The target was putative protein YbeM from Escherichia coli.

Target sequence: MMTTILTIHVPSTPGRAWNMLVALQAGNIVARYAKLHLYDAFAIQESRRVDAGNEIAPLLEVEGMKVGLMTCYDLRFPELALAQALQGAEILVLPAAWVRGPLKEHHWSTLLAARALDTTCYMVAAGECGNKNIGQSRIIDPFGVTIAAASEMPALIMAEVTPERVRQVRAQLPVLNNRRFAPPQLL

Starting nanobody sequence: QVQLVETGGGLVQPGGSLRLSCTASGFTLKDYAMNWVRQAPGKGLEWLSSIYGKGDKTTYADSVKGRFTISRDNAKNTLYLQMNSLQPDDTAVYFCARAARIAGILLILYWGQGTQVTVSS

All the structures and binding effects that follow were predicted by computation, and none was measured.

## Variant 1: A103Q

Carrying A103Q, the binder was predicted to bind like its parent, the starting design. Position 103, counting sequentially along the chain, lay in CDR3. Alanine there only grazed the target's T3, I5 and A126, while the longer glutamine rested against A126. Other contacts came and went with no net benefit, so the parent stayed.

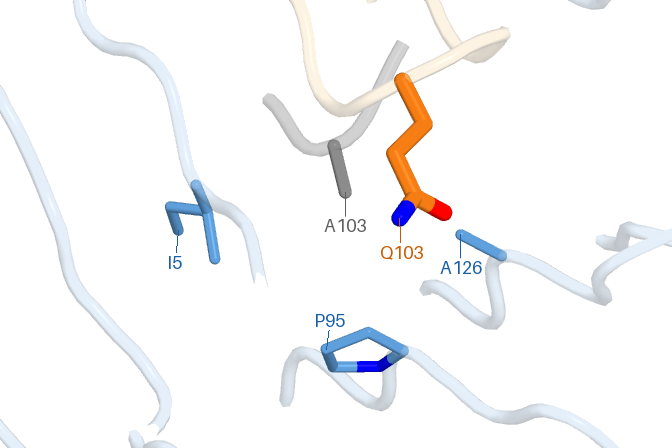
A103Q near target I5, P95 and A126, with the old side chain gray, the new one orange and target residues blue. Only one of the repeated predictions is pictured each time, with dashes for its possible hydrogen bonds; the discussion ignores those that don't recur across predictions.

## Variant 2: A103R+L109F

If A103R+L109F was made, binding was likely to be better. Both swaps were in CDR3. R103 hydrogen-bonded to the backbone of target A126. F109 kept leucine's contacts with target E63, M65 and V161 and also reached V62 and I91, suggesting that the ring covered this largely hydrophobic patch more fully. This comparison could not divide the credit, and the pair went forward as the new parent.

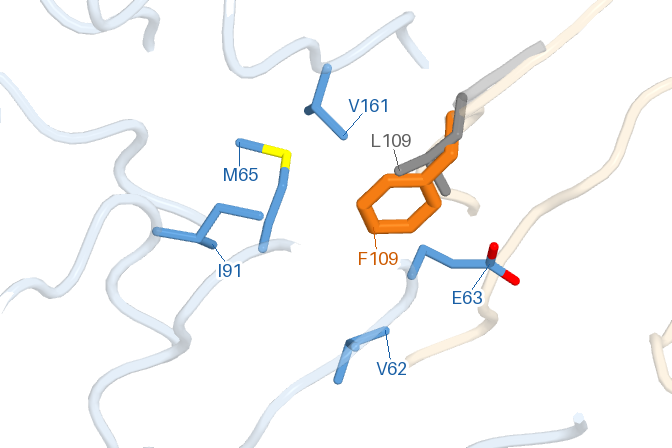
L109F among target V62, E63, M65, I91 and V161.

## Variant 3: I105V

The computed verdict on I105V was essentially unchanged binding. In CDR3, isoleucine lay against target V124, A126, S137, I139 and I157. Valine, one carbon smaller, held all but S137, so it apparently preserved the hydrophobic contact that mattered. The parent kept I105.

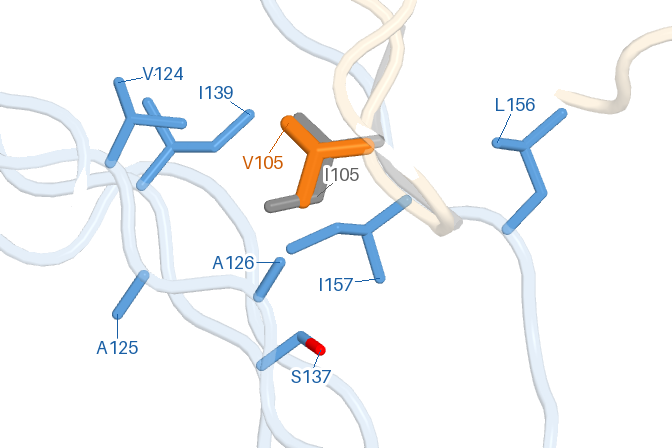
I105V beside target V124, A126, S137, I139 and I157.

## Variant 4: R98Q+I108K

When R98Q+I108K was introduced, the modelled complex was far weaker. In the parent's CDR3, R98 formed a salt bridge with target E63, while I108 leaned on M158 and paired its backbone with A159 and V161. The variant could not be placed reliably on the target. Losing the charge pair or putting lysine against a nonpolar surface could each have been responsible, and neither swap was kept.

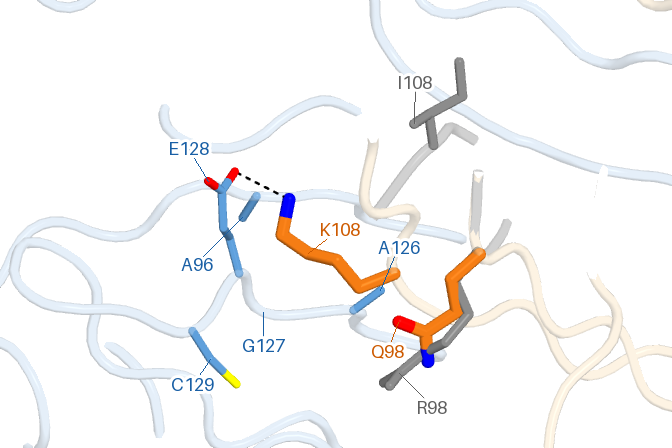
R98Q+I108K, with the parent overlaid on the new pose, near target A96, A126, G127, E128 and C129.

## Variant 5: G53P

The predicted interaction between the target and the G53P variant was largely unaffected. Neither glycine nor proline at this CDR2 position made lasting contact with the target. Proline restricts the backbone, but the loop seemed to tolerate that without profiting from it. The parent stood.

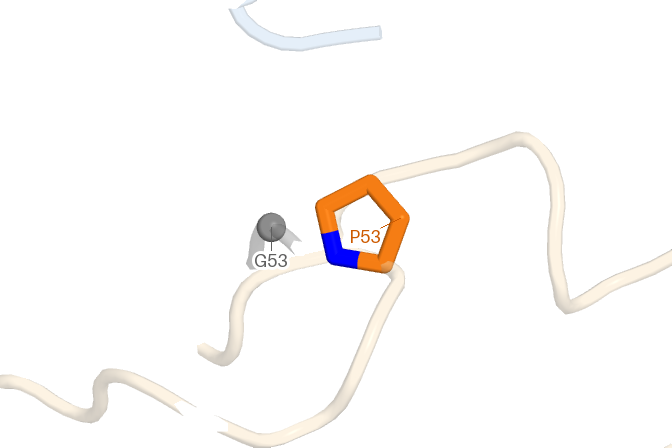
G53P, with no target residue near enough to be drawn.

## Variant 6: Y52F+L106F

Carrying Y52F+L106F, the binder was expected to bind much as the parent did. In CDR2, residue 52 still touched target M2 without its hydroxyl. In CDR3, F106 retained leucine's backbone hydrogen bonds to target I157 and A159 and its contact with M158. The ring also reached target L156, but the binder's R101 let go of that residue, perhaps an even trade. The pair was set aside.

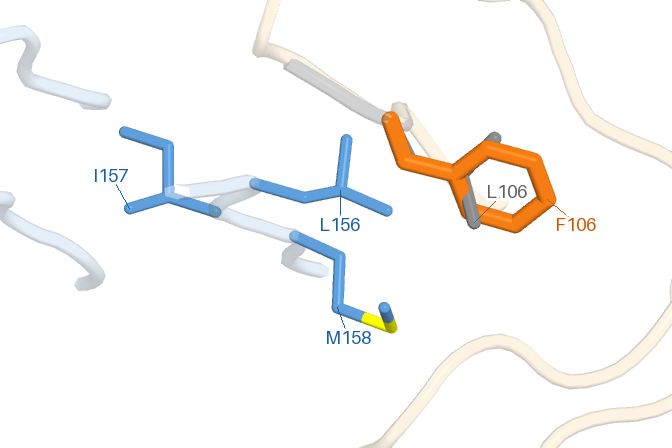
L106F alongside target L156, I157 and M158.

## Variant 7: D31I+F109H

If D31I+F109H was made, binding was likely to be far poorer. D31 in CDR1 had shared a backbone hydrogen bond with target M1, and F109 had covered the patch around target V62, M65 and I91. No trustworthy pose emerged for the variant. The more polar histidine plausibly suited that patch badly, although D31I may have contributed. Both swaps were dropped.

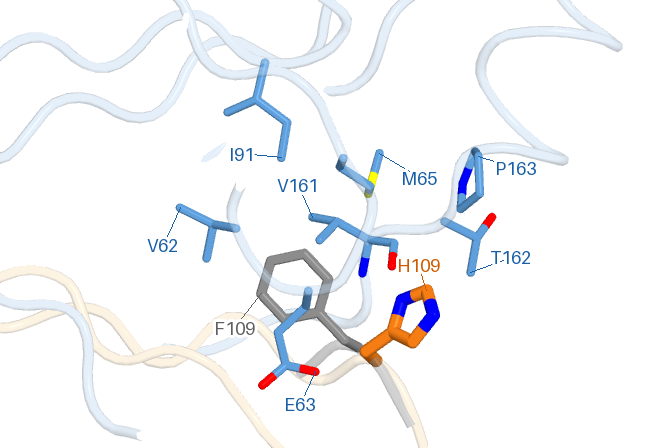
F109H with target V62, E63, M65, I91 and V161.

## Variant 8: L106D+I108W

The predicted verdict on L106D+I108W was sharply reduced binding. The binder's L106 and I108 had both touched target M158 while their backbones hydrogen-bonded along its strand. The new pose was too uncertain to interpret. A charge beside methionine, or the bulk of tryptophan, might have upset the pairing, and the parent remained.

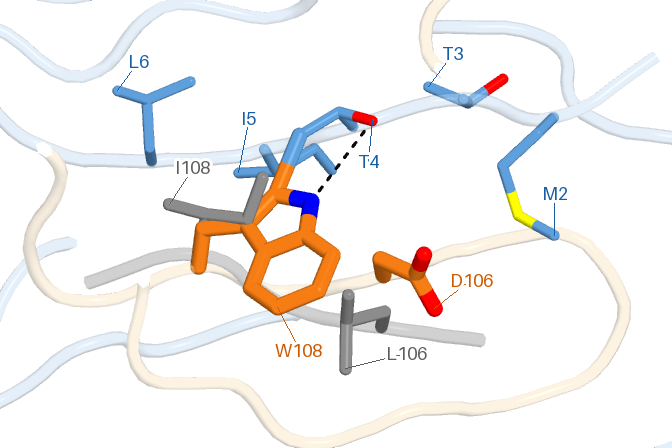
L106D+I108W, with the parent superimposed on the new pose, near target M2 through L6.

## Variant 9: Y52F+I108Y

When Y52F+I108Y was introduced, the computed complex was much weaker. F52 still met target M2, and Y108 kept isoleucine's contacts while also pressing against target A159. Elsewhere, the binder's framework L45 lost target M158, and its R101 lost target L156. Since Y52F had been tolerated in variant 6, crowding by the large ring at 108 was the likelier cause, though it was not tested alone. Neither swap went forward.

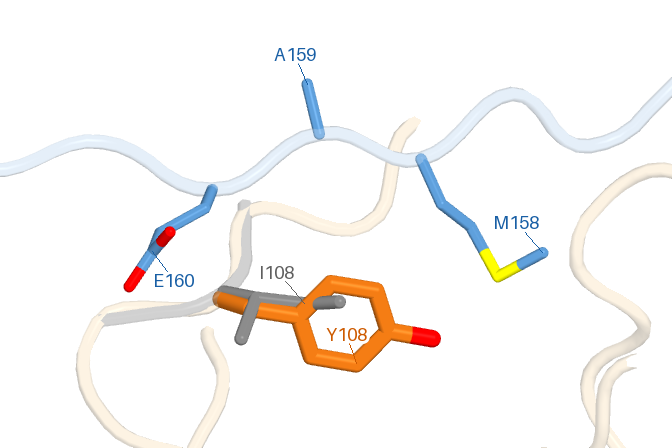
I108Y next to target M158, A159 and E160.

## Variant 10: L29V+I105V

The modelled interaction between the target and the L29V+I105V variant was about the same as the parent's. Residue 29 in CDR1 had no consistent contact with the target before or after. V105 again gave up target S137 and kept its hydrophobic neighbours, consistent with variant 3. The parent was retained.

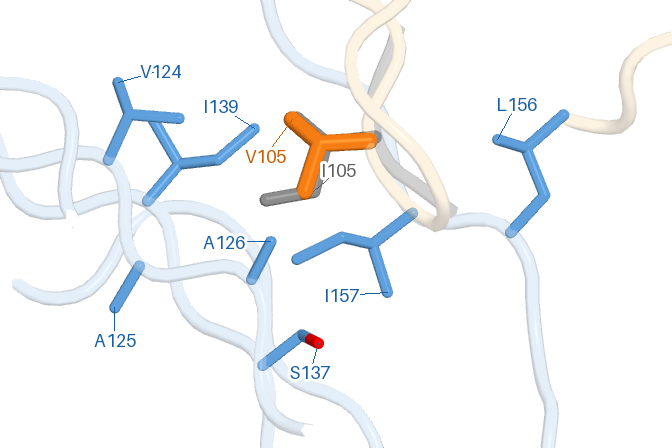
I105V surrounded by target V124, A126, S137, I139 and I157.

## Variant 11: F109L

Carrying F109L, the binder was predicted to bind far worse than the parent. Leucine touched target E63 and V161 but no longer V62, M65 or I91, and the binder's R103 lost its hydrogen bond to target A126. By undoing just one swap from variant 2, this showed that phenylalanine mattered in this parent, probably through its broader nonpolar surface. F109 stayed.

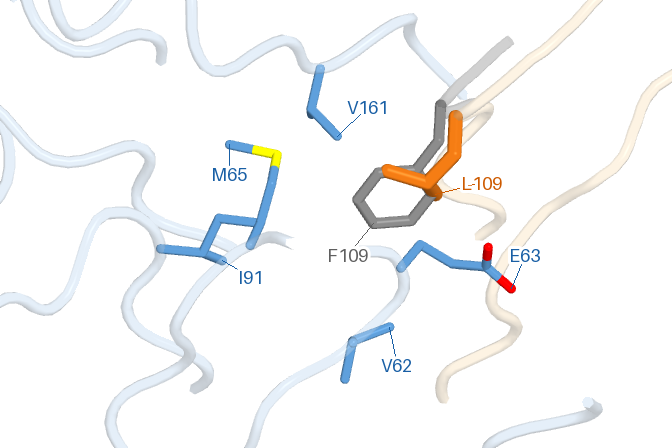
F109L facing target V62, E63, M65, I91 and V161.

## Variant 12: Y32R+I105D

If Y32R+I105D was made, binding was likely to be much poorer. Y32 in CDR1 had rested on target M1 and E63, and I105 had nestled among target V124, I139 and I157. The variant found no dependable binding position. Burying aspartate among hydrophobic side chains is usually costly, which offered one explanation, but the loss of tyrosine could not be excluded. The pair was discarded.

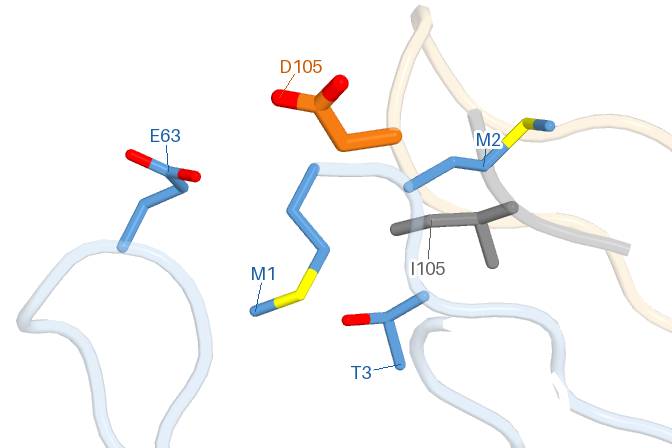
I105D, with the parent laid over the new pose, near target M1, M2, T3 and E63.

## Variant 13: A33D

The computed verdict on A33D was improved binding. At this CDR1 position, alanine and aspartate both lay against target M2, so the contacts did not explain the gain. An acidic group might have suited the target's nearby amino terminus, but that was conjecture. This variant became the parent.

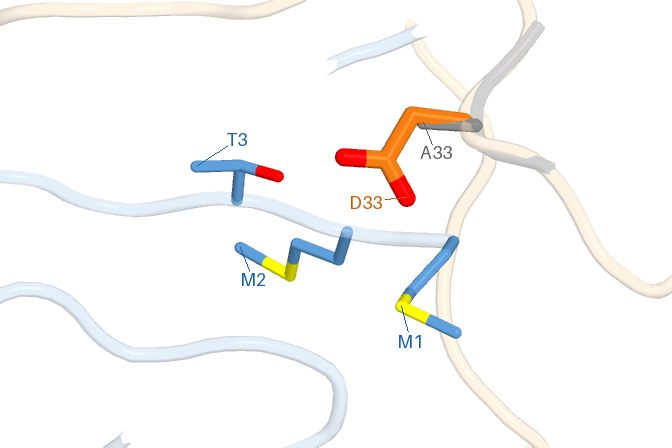
A33D beside target M1, M2 and T3.

## Variant 14: R101E+R103M

When R101E+R103M was introduced, the predicted complex was tighter. In this parent's CDR3, R103 only brushed target A126, whereas methionine settled among target I5, V93, L94, P95, V124 and A126. E101 exchanged arginine's contact with target L156 for a backbone hydrogen bond to T3, and the binder's D33 now bonded to the backbone of target M1. A flexible, uncharged side chain seemed a good match for the hydrophobic pocket at 103, but the gain belonged to the pair, which was carried into the new parent.

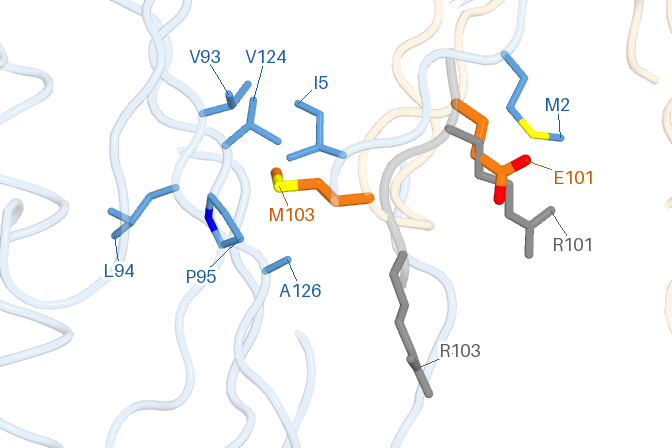
R101E+R103M with target M2, I5, V93, L94, P95, V124 and A126.

## Variant 15: D33L+I105V

The interaction between the target and the D33L+I105V variant was predicted to suffer. D33 had hydrogen-bonded to the backbone of target M1 and M2; leucine, with no polar group to offer, merely skimmed M1. V105 lost target A126. The earlier tolerance of I105V pointed toward D33L, although valine might have behaved differently in this parent. Neither swap was adopted.

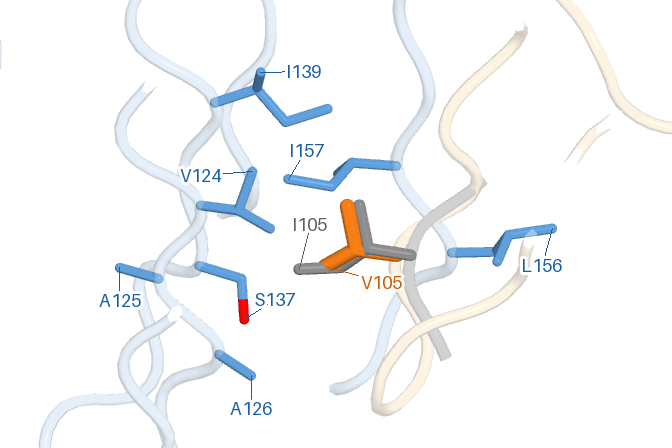
I105V near target V124, A126, I139 and I157.

## Variant 16: I102L

Carrying I102L, the binder was expected to bind worse than the parent. In CDR3, isoleucine touched target I5 and V62, while leucine touched T3 and I5. The binder's D33 also lost its hydrogen bonds to target M1 and M2. The two side chains are the same size, so the difference in branching probably altered the fit. I102 was kept.

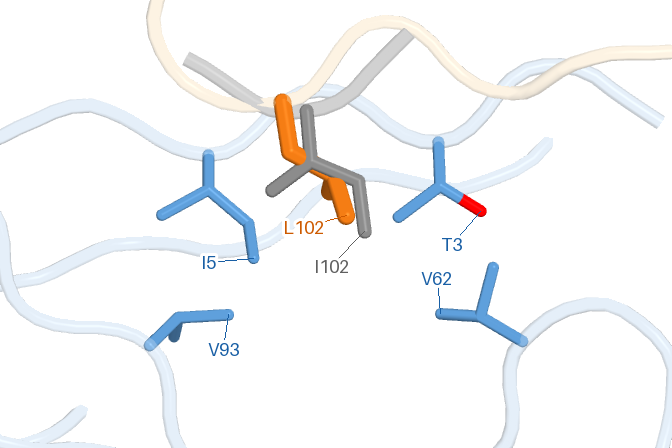
I102L among target T3, I5, V62 and V93.

## What this target wanted

The best design was variant 14, which differed from the start by A33D+R101E+A103M+L109F and was predicted to bind far better.

Final sequence: QVQLVETGGGLVQPGGSLRLSCTASGFTLKDYDMNWVRQAPGKGLEWLSSIYGKGDKTTYADSVKGRFTISRDNAKNTLYLQMNSLQPDDTAVYFCARAAEIMGILLIFYWGQGTQVTVSS

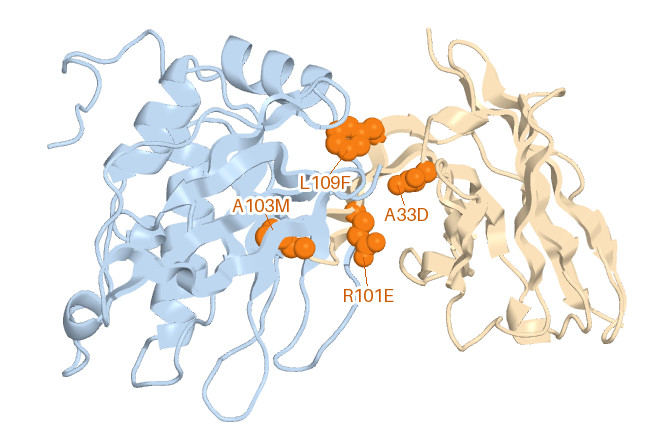
The whole final complex, with the target pale blue, the binder pale orange and side chains that differ from the start as orange spheres.

The predictions favored a CDR3 that paired its backbone with target I157, A159 and V161 and set hydrophobic side chains around that strand. Binder positions 106 and 108 made the pairing. Leucine or phenylalanine served at 106, and isoleucine was preferred at 108. The binder's L107 lay against target V124, I139 and V161, while framework V37, L45 and W47 gathered around target M158.

Nearby, the best-ranked binder had phenylalanine at 109 for the patch at target V62 and M65, methionine at 103 for the pocket around target V93 and V124, and isoleucine at 102. Position 105 suited a branched hydrophobic residue, with valine tolerated in an earlier parent. Polar contacts completed the interface: binder D33 with the backbone of target M1 and M2, R98 with target E63, the E101 backbone with target T3, and W111 with target E160.

The predictions argued most directly against leucine at 102 or 109. Less certainly, because those swaps came in pairs, they also disfavored aspartate at 105 or 106, lysine or a bulky ring at 108, histidine at 109, and giving up the charged side chains at 33 and 98.